Client: The target is a spore coat protein from Clostridium.

Target sequence: MNDVTKFTPHETLELHELLNTGVLGVKKLNATIGMVQDEELKQFMQTTLNTKKSSVNDIQSTVSKIQNV

Starting minibinder: SFLNKVRKLAKMQKAAYGDEEKLKEVYKFLEELRKEASDPKVKQQIEELMQLLRIAIRLAKAGSPQFAIIHNTMGDLIEILAKEVKALEKLQ

Here is the predicted structure of the unmutated complex.
């Protein structure tokens, strides 16, 4: 069984928790970048933010397939 | 377990605030975690933490007020990593 769209109800709840945690993480990074003055740190935080957004989108897609959301 | 090691990482990182030598210990621990991680996204997150920590060590050495920002950010990312690892282990 390699179909990632077949999750138990418990696993579906874990995915929703990961999604909420990921969205919070993106919001925290986005709010924090404006306070950064060190250019190397700012560039890295912008890259990290983009990676986190991509991960959140992947989780959202998975949740949507399971729940028609 | 790997989750227990990520939780240890979180404790080590909190204890390392402003302490260059403790920050270097955290870096070495991250290197070990990267070798143990099997999931590619977990490996990538560990590599991101390692880069942040290199910058954090530089800022700590310089006495920069920006250290608090990067240290808090690393703490948040480690907690997110622990939650992701916990979820992955439950699927097993």
């Amino acid at each position: 069984m390699n179909d990632v769209t077949k999750f138990t109800p418990h696993e579906t709840l874990e995915l929703h928790e990961l999604l909420n945690t990921g969205v919070l993480g993106v919001k925290k990074l986005n709010a924090t970048i404006g306070m950064v003055q060190d250019e190397e740190l700012k560039q890295f935080m912008q890259t990290t933010l983009n990676t986190k957004k991509s991960s959140v989108n992947d989780i959202q897609s998975t949740v949507s397939k399971i729940q028609n959301v | 377990s790997f989750l227990n090691k990520v939780r240890k990482l979180a404790k080590m990182q909190k204890a390392a605030y402003g302490d260059e030598e403790k920050l270097k210990e955290v870096y070495k621990f991250l290197e070990e975690l990267r070798k143990e991680a099997s999931d590619p996204k977990v490996k990538q997150q560990i590599e991101e933490l390692m880069q942040l920590l290199r910058i954090a060590i530089r800022l700590a050495k310089a006495g920069s007020p920006q250290f608090a920002i990067i240290h808090n950010t690393m703490g948040d990312l480690i907690e997110i990593l622990a939650k992701e690892v916990k979820a992955l282990e439950k699927l097993q």

Consultant: Every structure and outcome here is a computed prediction, not a laboratory measurement.

Client: The first candidate makes the binder swaps E48I, L77N and K83L. E48 rests against target F44, L77 grazes target T48 and K52, and K83 lies on target T21. Which way does affinity move?

Consultant: Downward, by prediction. No reliable bound arrangement emerges, and the swaps can't be judged separately. The start remains the working design.

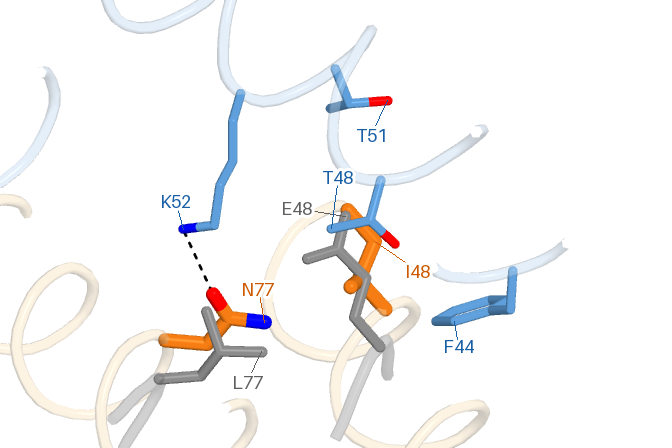
E48I and L77N near target F44, T48, T51 and K52, with old side chains gray, new ones orange and target residues blue. Each close-up shows one of several predicted models, with close polar atoms joined by dashes; the text follows the consensus of the predictions, so the two can differ.

Client: S38T changes a binder loop residue with no steady target contact. Is binding preserved?

Consultant: Yes, essentially, in the model. Threonine makes no steady contact either, which probably explains the tie, although binder K90 loses its salt bridge to target E14. The swap isn't kept.

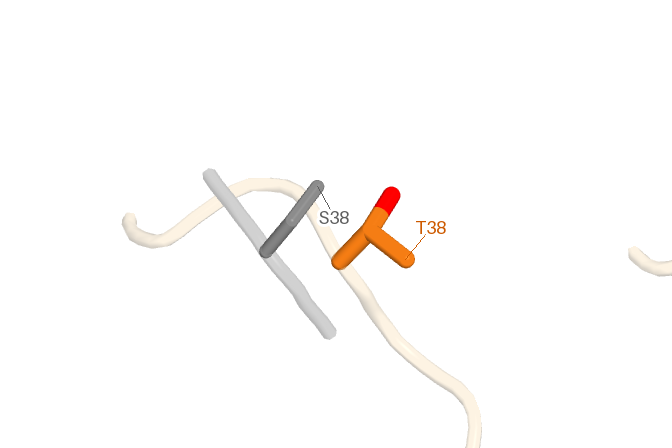
S38T, with no target residue close enough to draw.

Client: Take Q45M, R58K and I80L. Q45 hydrogen-bonds to target K52, R58 forms salt bridges with target D38 and E40, and I80 touches target T21. Does this candidate bind more tightly?

Consultant: No, predicted binding is far weaker, with no dependable pose. Methionine lacks glutamine's amide and the other swaps alter shape, but any of them could be responsible.

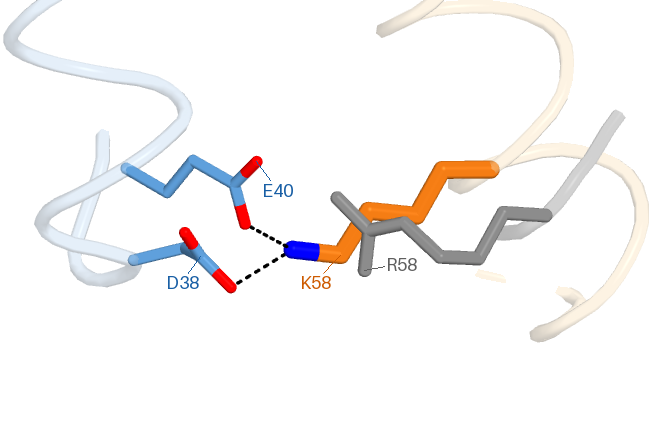
R58K beside target D38 and E40.

Client: I55 sits against target E40 and L41, R58 pairs with target D38 and E40, and A87 meets target L18. True or false: I55E, R58P and A87E together would outperform the working design.

Consultant: False, the candidate is expected to underperform, and its placement is uncertain. Acid near target E40, proline in a helix and charge against a leucine are all plausible costs.

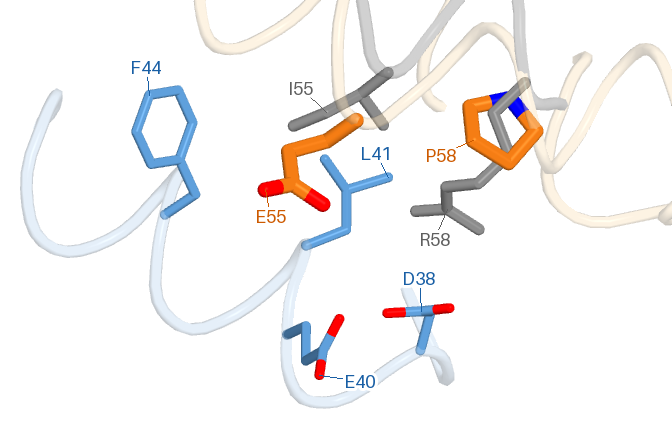
I55E and R58P near target D38, E40, L41 and F44.

Client: Binder Q66, in helix 4, hydrogen-bonds to the backbone of target M35 and Q37 and leans on V36 and Q37. Which way does Q66F shift affinity?

Consultant: Sharply downward, by prediction, with no convincing pose. Phenylalanine can't make those hydrogen bonds, and its ring may crowd the target loop.

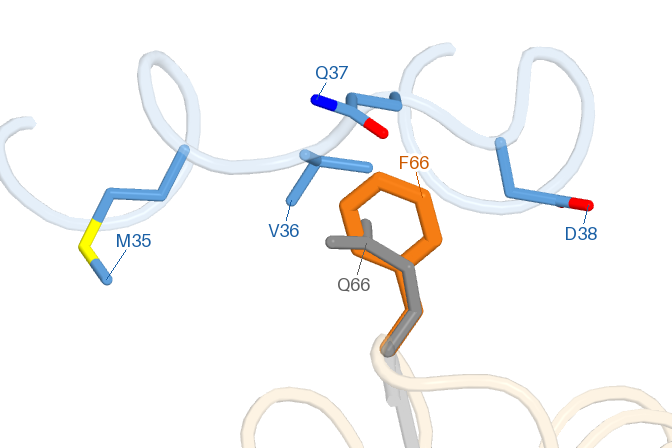
Q66F laid onto the earlier design's pose, by target M35, V36, Q37 and D38.

Client: R58P alone replaces the helix 3 arginine that bridges to target D38 and E40. Is binding preserved?

Consultant: No, predicted binding is reduced, and the complex is unresolved. Proline removes the positive charge and may also distort the helix.

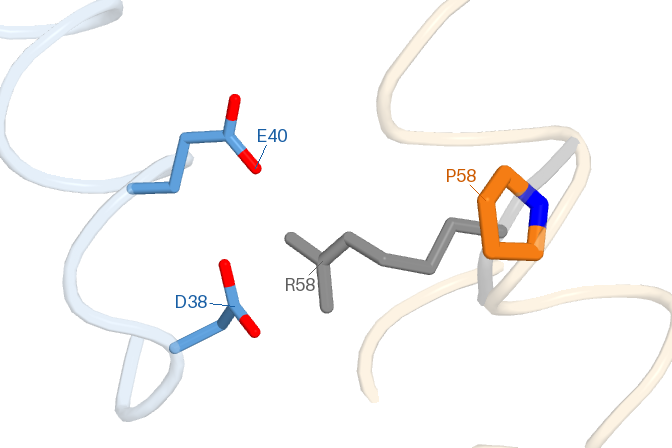
R58P laid onto the earlier design's pose, by target D38 and E40.

Client: Q45I replaces the helix 3 glutamine that hydrogen-bonds to target K52. Is binding tighter?

Consultant: No, it's modelled as weaker, without a trustworthy pose. Isoleucine offers lysine no hydrogen-bond acceptor, so this position probably prefers a polar partner for that charge.

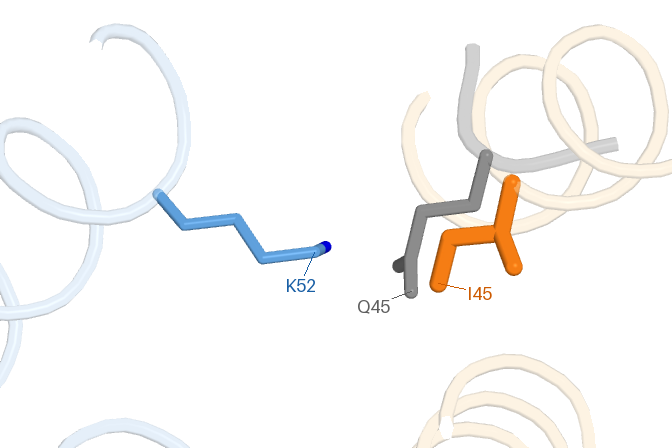
Q45I beside target K52.

Client: True or false: R58H, again replacing the partner of target D38 and E40, would beat the working design.

Consultant: False, it's predicted to fall short, with no clear placement. Histidine is shorter and mostly neutral, which suggests that reach and charge matter here. The start is still the working design.

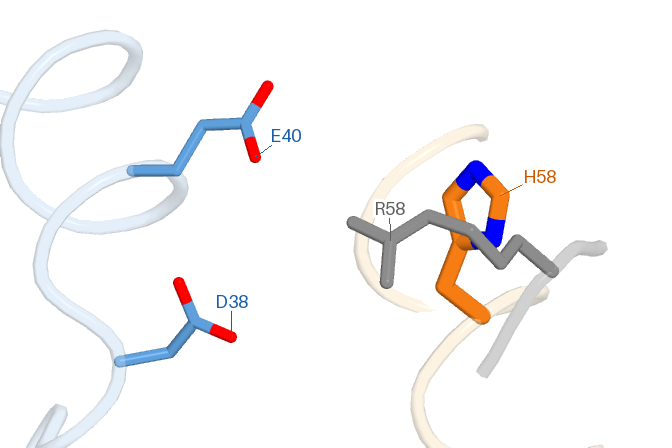
R58H beside target D38 and E40.

Client: Q66D changes the glutamine bonded to the backbone of target M35 and Q37. Where does affinity go?

Consultant: Upward; predicted affinity rises greatly. D66 stays against target V36 and Q37 and hydrogen-bonds to the backbone of Q37 and D38. Binder L59 now meets target D38, and binder I69 gains target V36 and M45. A short carboxylate is well suited to accepting bonds from a loop's backbone NH groups, and may let the neighbors settle closer. This becomes the working design.

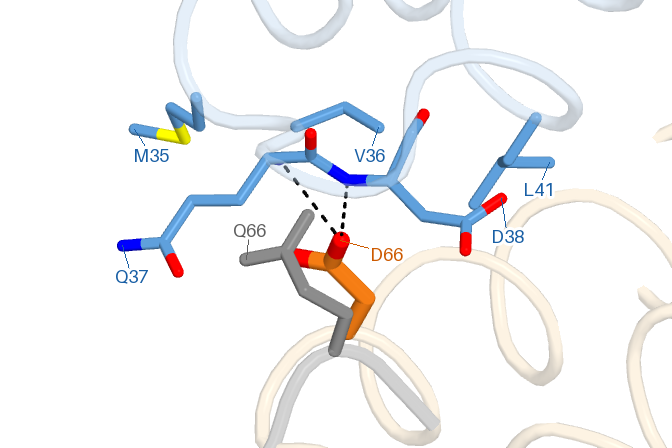
Q66D among target M35, V36, Q37, D38 and L41.

Client: Binder K83, in helix 4, now forms a salt bridge with target E17 and lies along L18 and T21. Does K83S preserve binding?

Consultant: Yes, predicted binding is about the same. Serine touches and hydrogen-bonds to target T21. Binder Q45 regains a hydrogen bond to target K52, while binder E79 leaves target T21. The gains may offset the losses, and K83 stays.

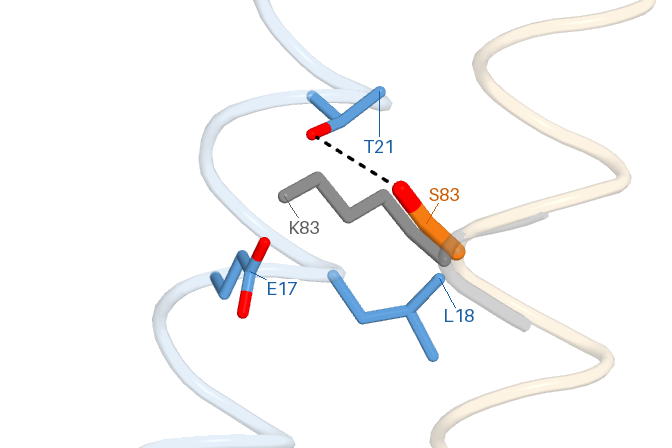
K83S near target E17, L18 and T21.

Client: Consider Q45E, L53V and K90S. In the working design, Q45 only brushes target K52, L53 has no steady target contact, and K90 rests on target H10 and E14. Does this candidate bind more tightly?

Consultant: Yes, it's predicted to. E45 forms a salt bridge with target K52, V53 stays off the interface, and S90 just skims target H10, E11 and E14. Binder I80 gains target G22, while binder R54 loses its bridge to target E40. The new charge pair is a plausible cause, but no candidate isolates it. All three swaps enter the working design.

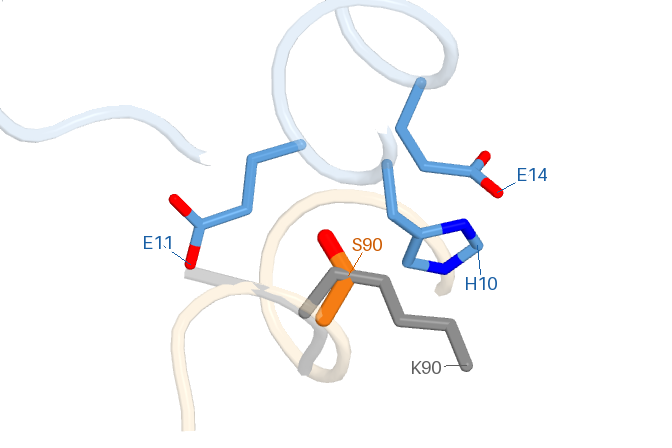
K90S near target H10, E11 and E14.

Client: Binder Q51 touches target F44, I55 covers target E40, L41 and F44, and I70 meets target L41. True or false: Q51W, I55N and I70F together would outperform the working design.

Consultant: False, the computed result is far worse. W51 spreads over target E40, L41 and F44, and F70 keeps target L41, but N55 hardly reaches target E40, and binder L59 loses target D38. Losing isoleucine's nonpolar cover may be the cost, though the bulky rings could also contribute.

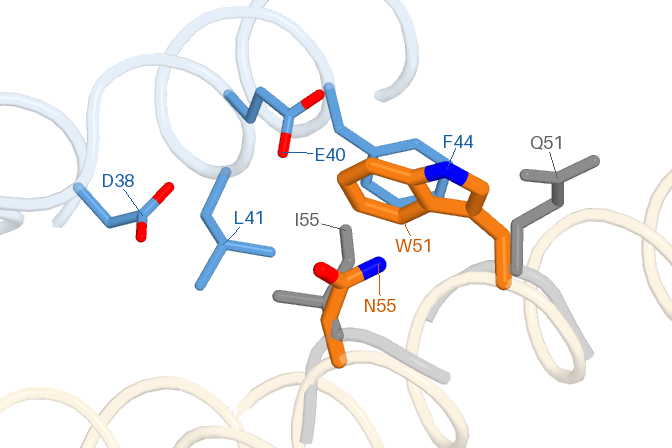
I55N and Q51W near target D38, E40, L41 and F44.

Client: Binder R58 still pairs with target D38 and E40. Which way does R58H move affinity in this working design?

Consultant: Steeply downward, by prediction, and again no reliable pose appears. The swaps adopted elsewhere apparently can't make up for losing arginine at this acidic patch.

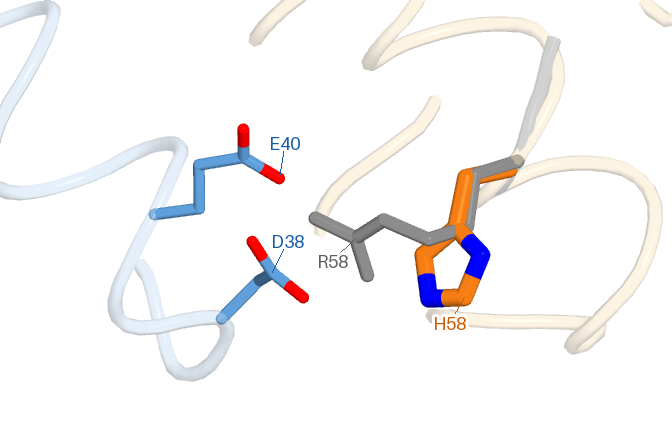
R58H laid onto the earlier design's pose, by target D38 and E40.

Client: L77H replaces a helix 4 leucine that rests on target T48. Does binding hold up?

Consultant: No, it's reduced in the model. Histidine only grazes target F44, T48 and K52, and binder I80 loses target G22. Leucine probably fills this spot better than a polar ring, so it stays.

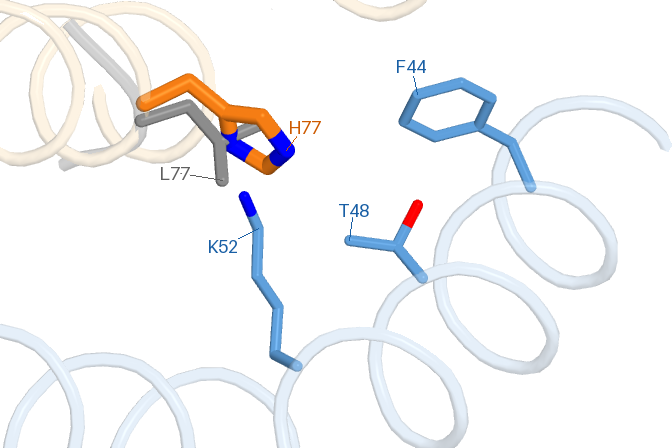
L77H near target F44, T48 and K52.

Client: Binder K86, in helix 4, lies against target E14 and forms a salt bridge with it. Does K86R bind more tightly?

Consultant: No, predicted binding is essentially unchanged. Arginine keeps those interactions, so either positive side chain seems adequate. Binder K83 trades its bridge to target E17 for a hydrogen bond to target T21. The swap isn't kept.

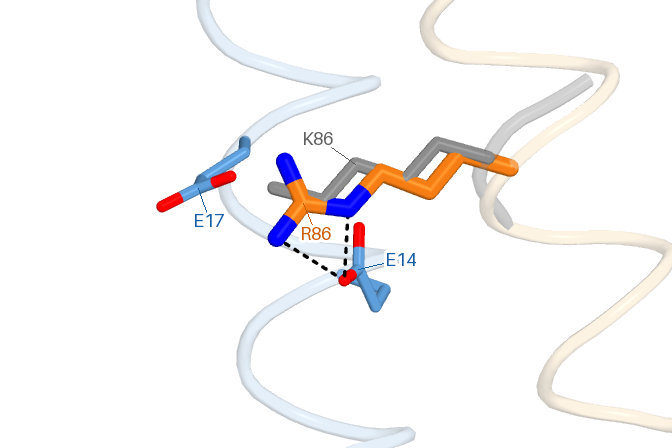
K86R near target E14 and E17.

Client: Binder E84, also in helix 4, scarcely contacts target L18. True or false: E84R would outperform the working design.

Consultant: True, it's expected to bind better. R84 lies against target L18 and hydrogen-bonds to target S55. Binder L77, I80 and A87 gain contact with target F44, K52 and E14, respectively. Arginine's long stem probably covers the leucine while its tip reaches the serine. The swap is kept.

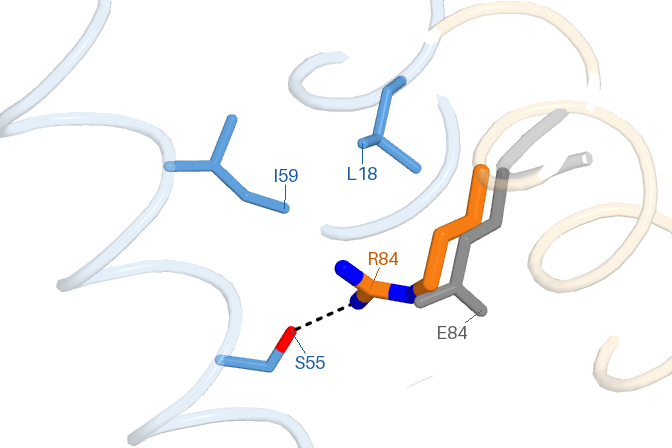
E84R near target L18, S55 and I59.

Client: Which design ranks best overall?

Consultant: The one carrying Q45E, L53V, Q66D, E84R and K90S. It's predicted to bind far better than the start, with a confidently modelled interface.

Its sequence: SFLNKVRKLAKMQKAAYGDEEKLKEVYKFLEELRKEASDPKVKQEIEELMQLVRIAIRLAKAGSPDFAIIHNTMGDLIEILAKRVKALESLQ

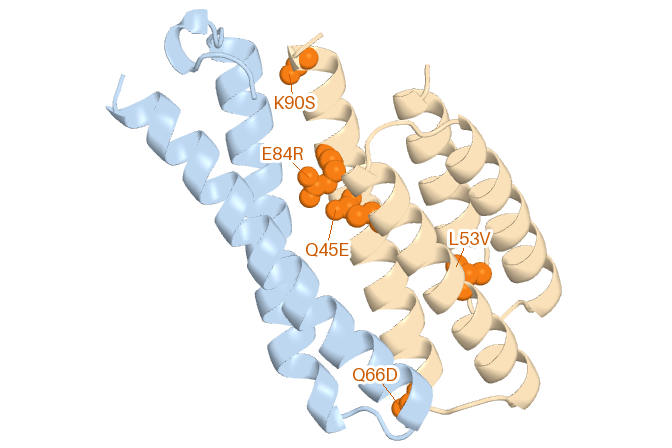
The whole final complex, with the target pale blue, the binder pale orange and side chains that differ from the start as orange spheres.

Client: What does this target want from a binder?

Consultant: The predictions favor a nonpolar center on binder helices 3 and 4, bordered by well-matched polar groups. The clearest preferences are aspartate at 66 for the backbone of target Q37 and D38, arginine at 58 for target D38 and E40, and arginine at 84 for target L18 and S55. Position 45 favors a polar partner for target K52, plausibly glutamate, though that swap comes with others.

In the center, the predictions favor binder L77 against target F44 and T48, and probably binder I55 over target L41 and F44. Binder L52, I69 and I70 add nonpolar contacts, and binder K41 and D76 pair with target D58 and K28, respectively, but none of these is tested alone. There is more latitude at binder 38, 83 and 86, which tolerate threonine, serine and arginine, in that order.

The predictions argue against phenylalanine at binder 66, proline or histidine at 58, isoleucine at 45 and histidine at 77. Polar residues at 55 also look risky, though that evidence comes only from combined swaps.